Designing a small binder for a clostridial ArsR family regulator

This site on an ArsR family transcriptional regulator from Clostridia poses a mixed chemical problem. Positively charged side chains lie near exposed aromatic rings, so one small helical binder must suit both polar and oily surfaces. All structures and effects described here are computed, and none has been confirmed by experiment.

Target sequence: MITMNHIETIKALGDNTRFKIIELLISHDYCVGALANNLGLTKAAVSQHLKVLRQAGIVWGEKRGYFTHYTVNKEVLKELSELFFELHKQSRVENTTCNKGCHNK

Starting binder: NYYEEPKEKLENFLKNRTEETRKSALDLYEDIYDETEITIKALKDDGLDPEENERIAIEMKQAIKIIKALS

Folding the sequences together gives this model.
Amino acid sequence: MITMNHIETIKALGDNTRFKIIELLISHDYCVGALANNLGLTKAAVSQHLKVLRQAGIVWGEKRGYFTHYTVNKEVLKELSELFFELHKQSRVENTTCNKGCHNK
Amino acid sequence: NYYEEPKEKLENFLKNRTEETRKSALDLYEDIYDETEITIKALKDDGLDPEENERIAIEMKQAIKIIKALS
Repeated sequence: MITMNHIETIKALGDNTRFKIIELLISHDYCVGALANNLGLTKAAVSQHLKVLRQAGIVWGEKRGYFTHYTVNKEVLKELSELFFELHKQSRVENTTCNKGCHNK
Repeated sequence: NYYEEPKEKLENFLKNRTEETRKSALDLYEDIYDETEITIKALKDDGLDPEENERIAIEMKQAIKIIKALS
């Protein structure tokens, strides 16, 4: 069963740019400037996307010298994969079909 | 993704006043200033204390003014 925390996480990941940011941060130790360069976006635009990801608990920033670098919270990704896998494994409840003859168009 | 030391870039410019060394120092200081302002905003958005980064931003802005002004 998907919980409210999982829904907010899915909403945060359900954006083309934010998903690309996650893919880059999985592979690289990037700051906002590096992300902006790789994505062809402004630093302001990337910063707003990172705010959404940060507030959903999907990434966190750490200061490395003068630059803040971002890390993906892989436990969140693991929890989502387990949720989706459990949904995949679930079977229909047997002998409990809808008897009302839902529409046939 | 390497961090660089701004003091070394500034010292190089101060010792050898060329447009190349000026640009090298200025590019790094402006990059750090921009990054620091983004970090300040992120900290404020998250209800965290930005004071250390606000001090850094002031120092970077002051250094940028000096680097641009020196002949």

The binder's second helix makes most of the starting contacts. Its acidic residues pair with target Lys43, Lys51 and Arg54, while its isoleucines rest against target Val32, Tyr66 and Phe67. Every mutation is in the binder, and each mutant is built from and compared with the best design so far.

How would N1M+D34L+I38P change the predicted interaction with the target?

Result: It would weaken it greatly, leaving no reliable pose. Asn1 has no stable contact to lose, but leucine cannot form Asp34's salt bridge to target Lys43. Proline replaces Ile38, which rests on target Val32 and Lys43, and probably distorts the second helix.

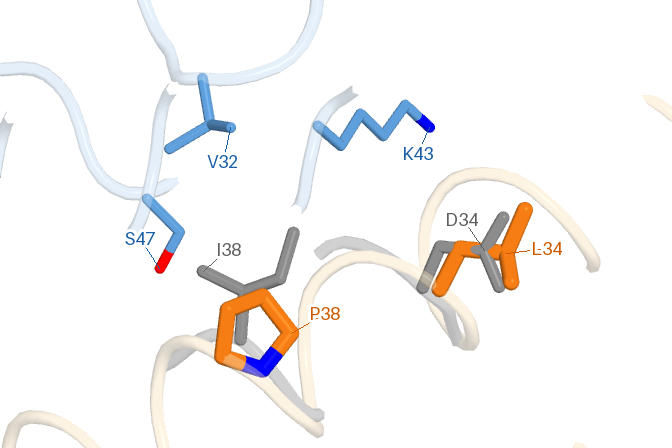
I38P and D34L, overlaid on the earlier pose near target Val32, Lys43 and Ser47, with old side chains gray, new ones orange and target residues blue. Throughout, dashed lines are the polar contacts of just the one model drawn; a bond that most other predictions lack is treated as absent in the text.

Is R17P+D45E bad news for predicted binding?

Result: No, it is good news, and both mutations are kept. Glu45 retains the salt bridge to target Lys51 and, being one carbon longer, also reaches Arg54. Binder Lys41 no longer sits near the like-charged Lys51. Loop position 17 stays clear of the target, though an indirect contribution is possible.

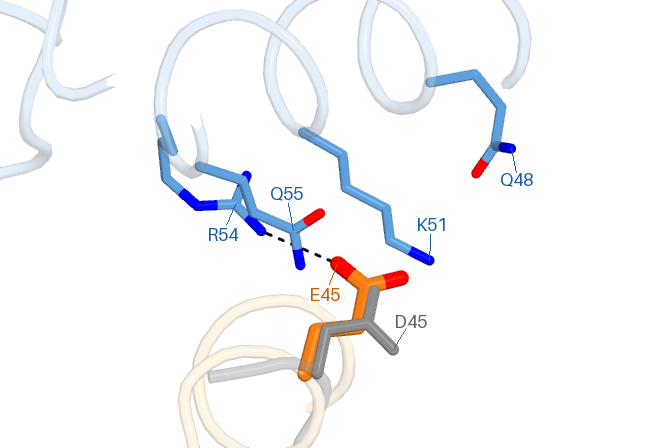
D45E with target Gln48, Lys51, Arg54 and Gln55.

Does E35W+D46R+I56G give better predicted affinity?

Result: No, far poorer, with no dependable placement. Bulky tryptophan replaces Glu35, which hydrogen-bonds to the backbone of target Thr68. Arginine puts a positive charge where Asp46 pairs with target Arg54, and glycine removes Ile56's packing against target Tyr66. Any of these could be responsible.

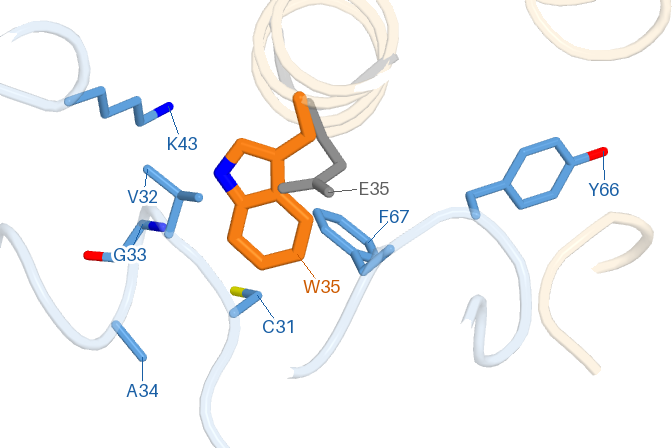
E35W, overlaid on the earlier pose near target Val32, Tyr66 and Phe67.

Does P6Y+E37K help, hurt or leave the prediction unchanged?

Result: It hurts badly, and the binder's position becomes uncertain. Pro6, in the first helix, lies against target Tyr66, where a larger ring may fit poorly. Glu37 has no lasting contact, but reversing its charge could be unfavorable near a positive surface.

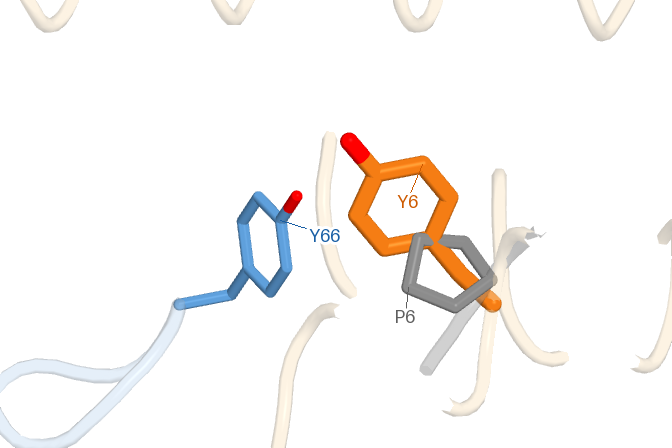
P6Y, overlaid on the earlier pose beside target Tyr66.

Does Y2Q+D31P+I38W bring about stronger modelled binding?

Result: No, it weakens sharply, and no trustworthy pose emerges. Tyr2 has no regular partner, whereas Asp31 meets target Lys43 and Phe67. Proline there probably disturbs the second helix, and tryptophan may be too large for Ile38's place against target Val32.

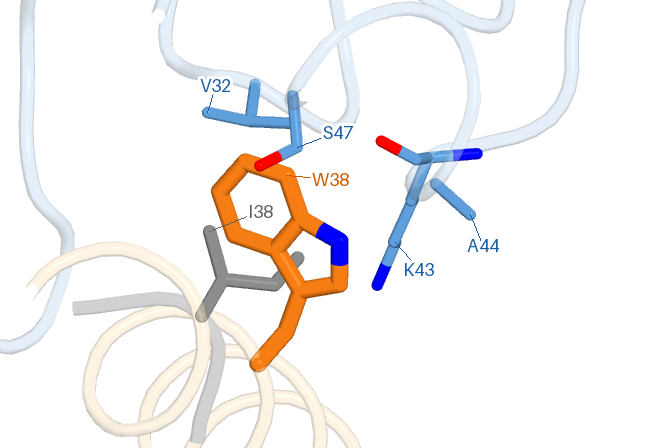
I38W with target Val32, Lys43, Ala44 and Ser47.

Assume Y2D+P6Y is introduced. Is binding predicted to drop?

Result: Yes, it is predicted to drop. Asp2 only grazes target Arg64, Gly65 and Phe67. Tyr6 touches target Phe67 as well as Tyr66, and binder Tyr3 gains a hydrogen bond to the target's Gly65 backbone. These added contacts do not explain the decline.

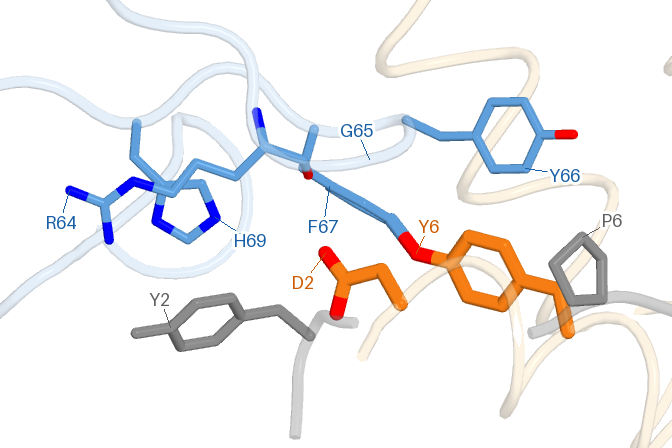
Y2D and P6Y near target Arg64, Gly65, Tyr66 and Phe67, with the old binder overlaid on the new pose.

How would Y2D+E35D+K65E change the predicted interaction?

Result: It would strengthen it greatly, and all three mutations are carried forward. With Pro6 in place, Asp2 forms a backbone-to-backbone hydrogen bond with target Tyr66, rests on Phe67 and hydrogen-bonds to His69. Binder Glu5 also engages Tyr66. The shorter Asp35 keeps its contacts with target Phe67 and the Thr68 backbone, while Glu65 adds negative charge away from the interface. The binder loses Asp31's salt bridge and Ile56's packing. Anchoring the N-terminal loop plausibly outweighs this, but no mutation is isolated.

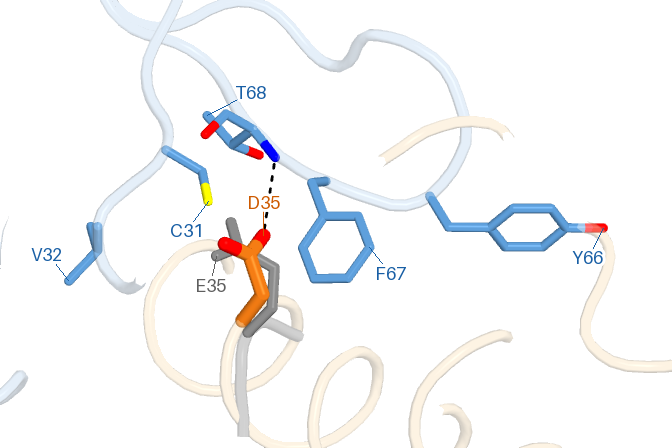
E35D with target Cys31, Val32, Tyr66, Phe67 and Thr68.

On this new background, is P6Y+E37K bad news for predicted binding?

Result: Yes, it is bad news. Tyr6 adds a hydrogen bond to target Tyr66, and Lys37 finds no partner. Asp31 and Ile56 recover their lost contacts, but Asp2 loses both hydrogen bonds and its packing on target Phe67. Tyrosine may be displacing the N-terminal loop.

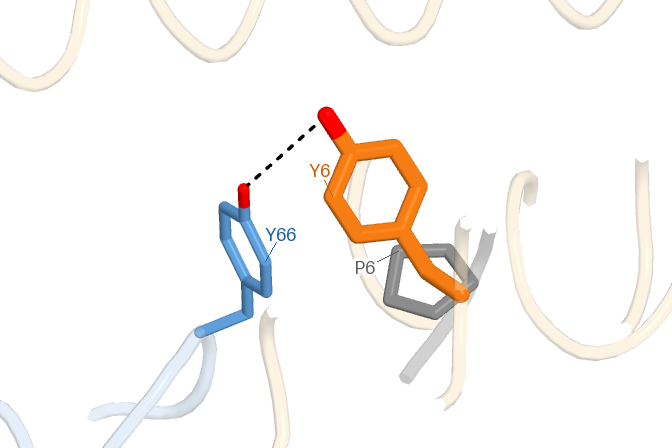
P6Y beside target Tyr66.

Does T36A+E45D give better predicted affinity?

Result: No, about equal, so neither mutation is kept. Ala36 gives up only glancing contacts with target Lys63 and Tyr66. Asp45 pairs with target Lys51 but misses Arg54, while Asp31 regains Lys43. Asp2 loses its hydrogen bonds here too, so neither those bonds nor Glu45's extra reach appears indispensable.

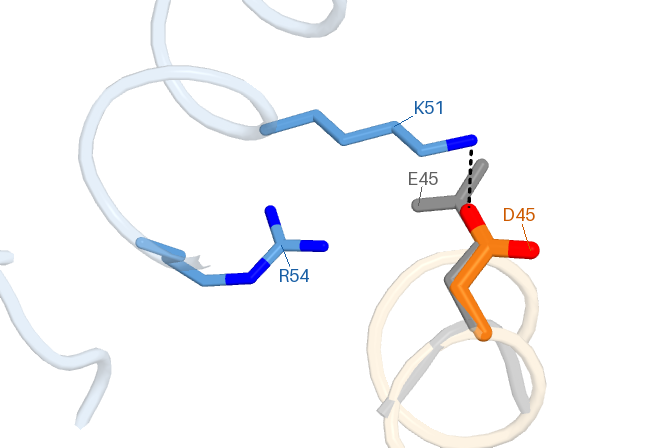
E45D with target Lys51 and Arg54.

Does D34Q+E45L help, hurt or leave the prediction unchanged?

Result: It hurts badly. Gln34 trades the salt bridge to target Lys43 for a neutral hydrogen bond, and Leu45 touches target Lys51 but forms neither of Glu45's salt bridges. Although Asp31 picks up Lys43, Ile38 loses contact with it. The pair's lost negative charge is the likely cost.

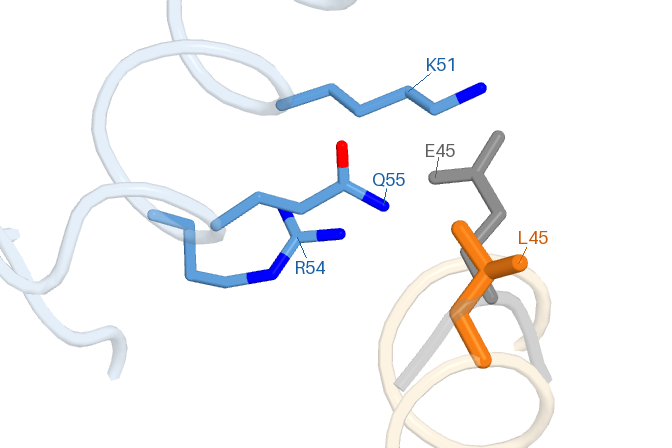
E45L with target Lys51, Arg54 and Gln55.

Does P6Y+E54Q+E59R bring about stronger modelled binding?

Result: No, it weakens. Tyr6 still rests on target Tyr66, and Asp2 again loses its hydrogen bonds. Positions 54 and 59, in the third helix, stay off the target but make the binder less negative. Every mutant containing P6Y has fared worse, which suggests proline suits this position, though P6Y never appears alone.

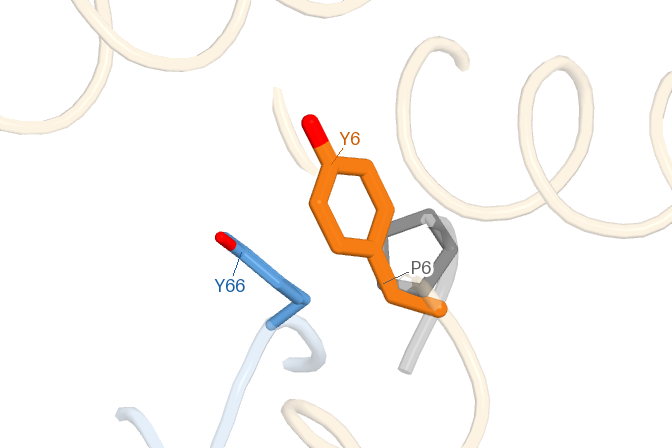
P6Y next to target Tyr66.

Assume P6V+L28V+T39K is introduced. Is binding predicted to drop?

Result: Yes, steeply, and the pose shifts. Val6 and Val28 preserve packing on target Tyr66 and Phe67, respectively. Thr39's hydrogen bond to target Thr68 gives way to one from Lys39 to the Tyr66 backbone, and Asp2 slides toward target Arg64. The long lysine may push the binder out of register.

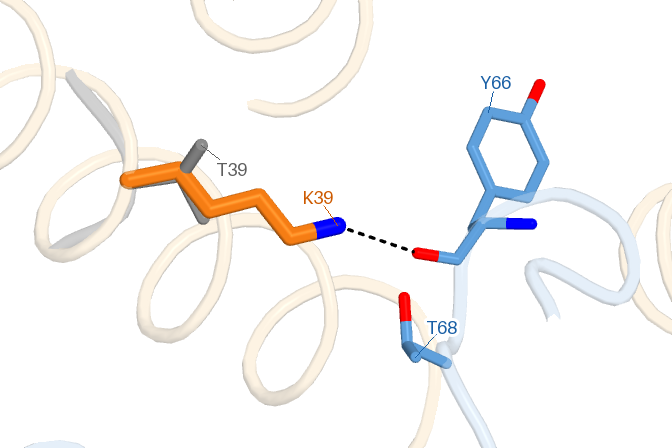
T39K near target Tyr66 and Thr68, with the old binder overlaid on the new pose.

How would D2Y+I38V+E45H change the predicted interaction?

Result: It would weaken it greatly. Tyr2 merely brushes target Asp29 and His69, and binder Tyr3 and Glu5 lose packing too. The smaller Val38 touches target Ser47 instead of Val32 and Lys43, while His45 makes no salt bridge. With three regions disturbed, the blame cannot be apportioned.

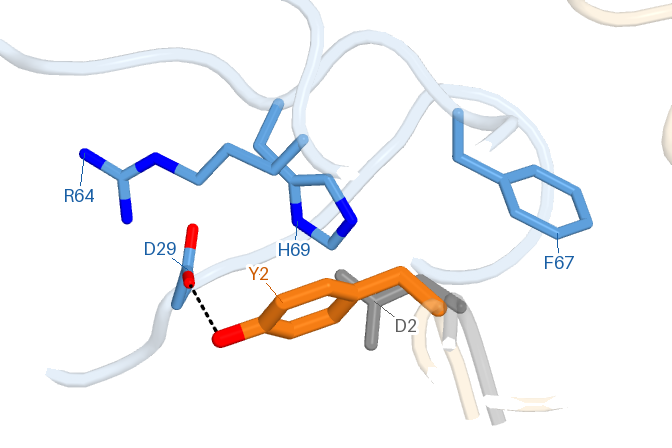
D2Y with target Asp29, Arg64, Phe67 and His69.

Is I32N+D46W bad news for predicted binding?

Result: Yes, very bad news, with no credible pose. Polar asparagine is probably a poor substitute for Ile32 against target Tyr66 and Phe67, and tryptophan cannot replace Asp46's salt bridge to target Arg54.

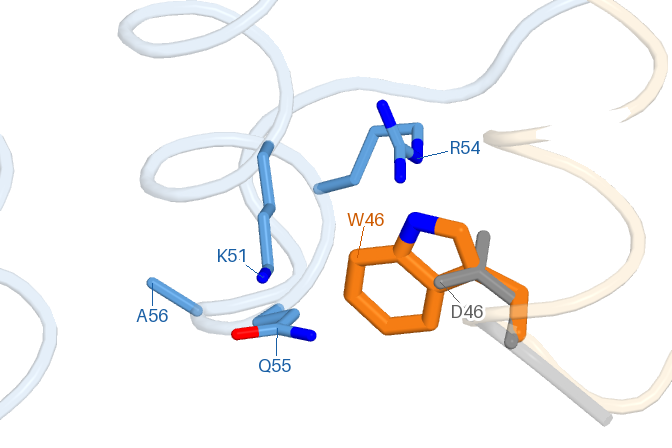
D46W, overlaid on the earlier pose near target Lys51, Arg54 and Gln55.

Does E4Q+I38S+E45K give better predicted affinity?

Result: No, far poorer, and the binder cannot be placed reliably. Glu4 only skims target Tyr66, so the other changes seem likelier causes. Serine removes Ile38's oily bulk beside target Val32, and Lys45 would face the like charges of target Lys51 and Arg54.

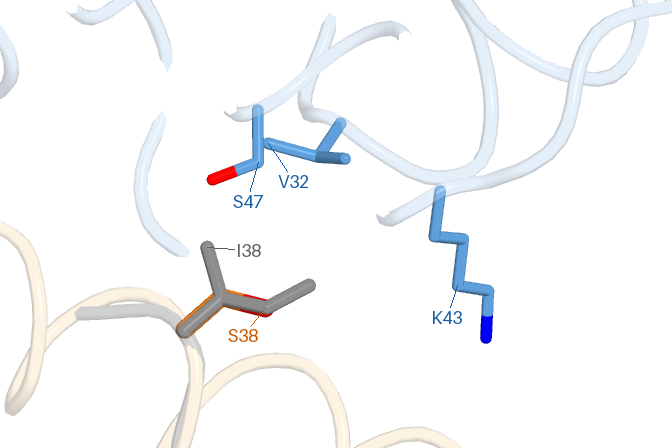
I38S, overlaid on the earlier pose near target Val32, Lys43 and Ser47.

Does I32A+D34S help, hurt or leave the prediction unchanged?

Result: It hurts badly. Ala32 touches target Phe67 but no longer Tyr66, and Ser34 loses target Lys43. The binder shifts and Asp2's hydrogen bonds disappear, suggesting that these shortened side chains cannot hold the second helix in place.

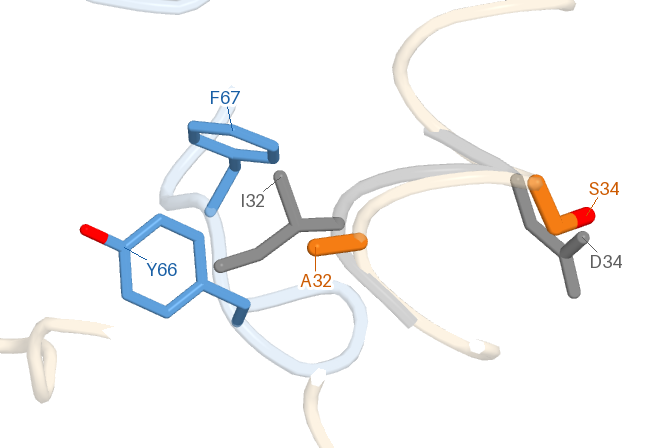
I32A and D34S near target Tyr66 and Phe67, with the old binder overlaid on the new pose.

The best design overall carries Y2D+R17P+E35D+D45E+K65E. Its interface is confidently modelled, and it is predicted to bind far better than the start.

Final binder: NDYEEPKEKLENFLKNPTEETRKSALDLYEDIYDDTEITIKALKEDGLDPEENERIAIEMKQAIEIIKALS

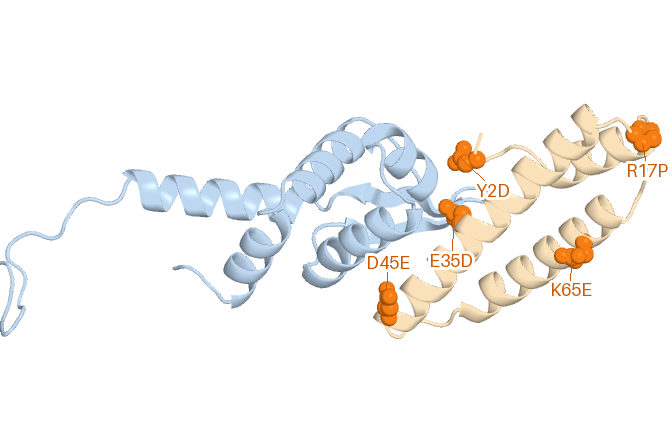
The final complex, with the target pale blue, the binder pale orange and side chains that differ from the start as orange spheres.

The predictions favor acidic residues along the binder's second helix: Asp34 for target Lys43, Glu45 or Asp45 for Lys51, and Asp46 for Arg54. They favor medium-sized hydrophobic side chains beside these, with Ile38 on target Val32, Ile32 on Tyr66 and Phe67, and Leu28 on Phe67. Short polar Asp35 and Thr39 hydrogen-bond to target Thr68. Near the N-terminus, the preferred combination is compact Pro6 against target Tyr66, with Asp2 reaching that residue's backbone and His69.

Since the mutations come in groups, these preferences remain inferences. The predictions argue against prolines within the second helix, neutral or positive replacements for the acids at 34, 45 and 46, shrinking Ile32 or Ile38, and bulky side chains at 6, 35, 38 or 39.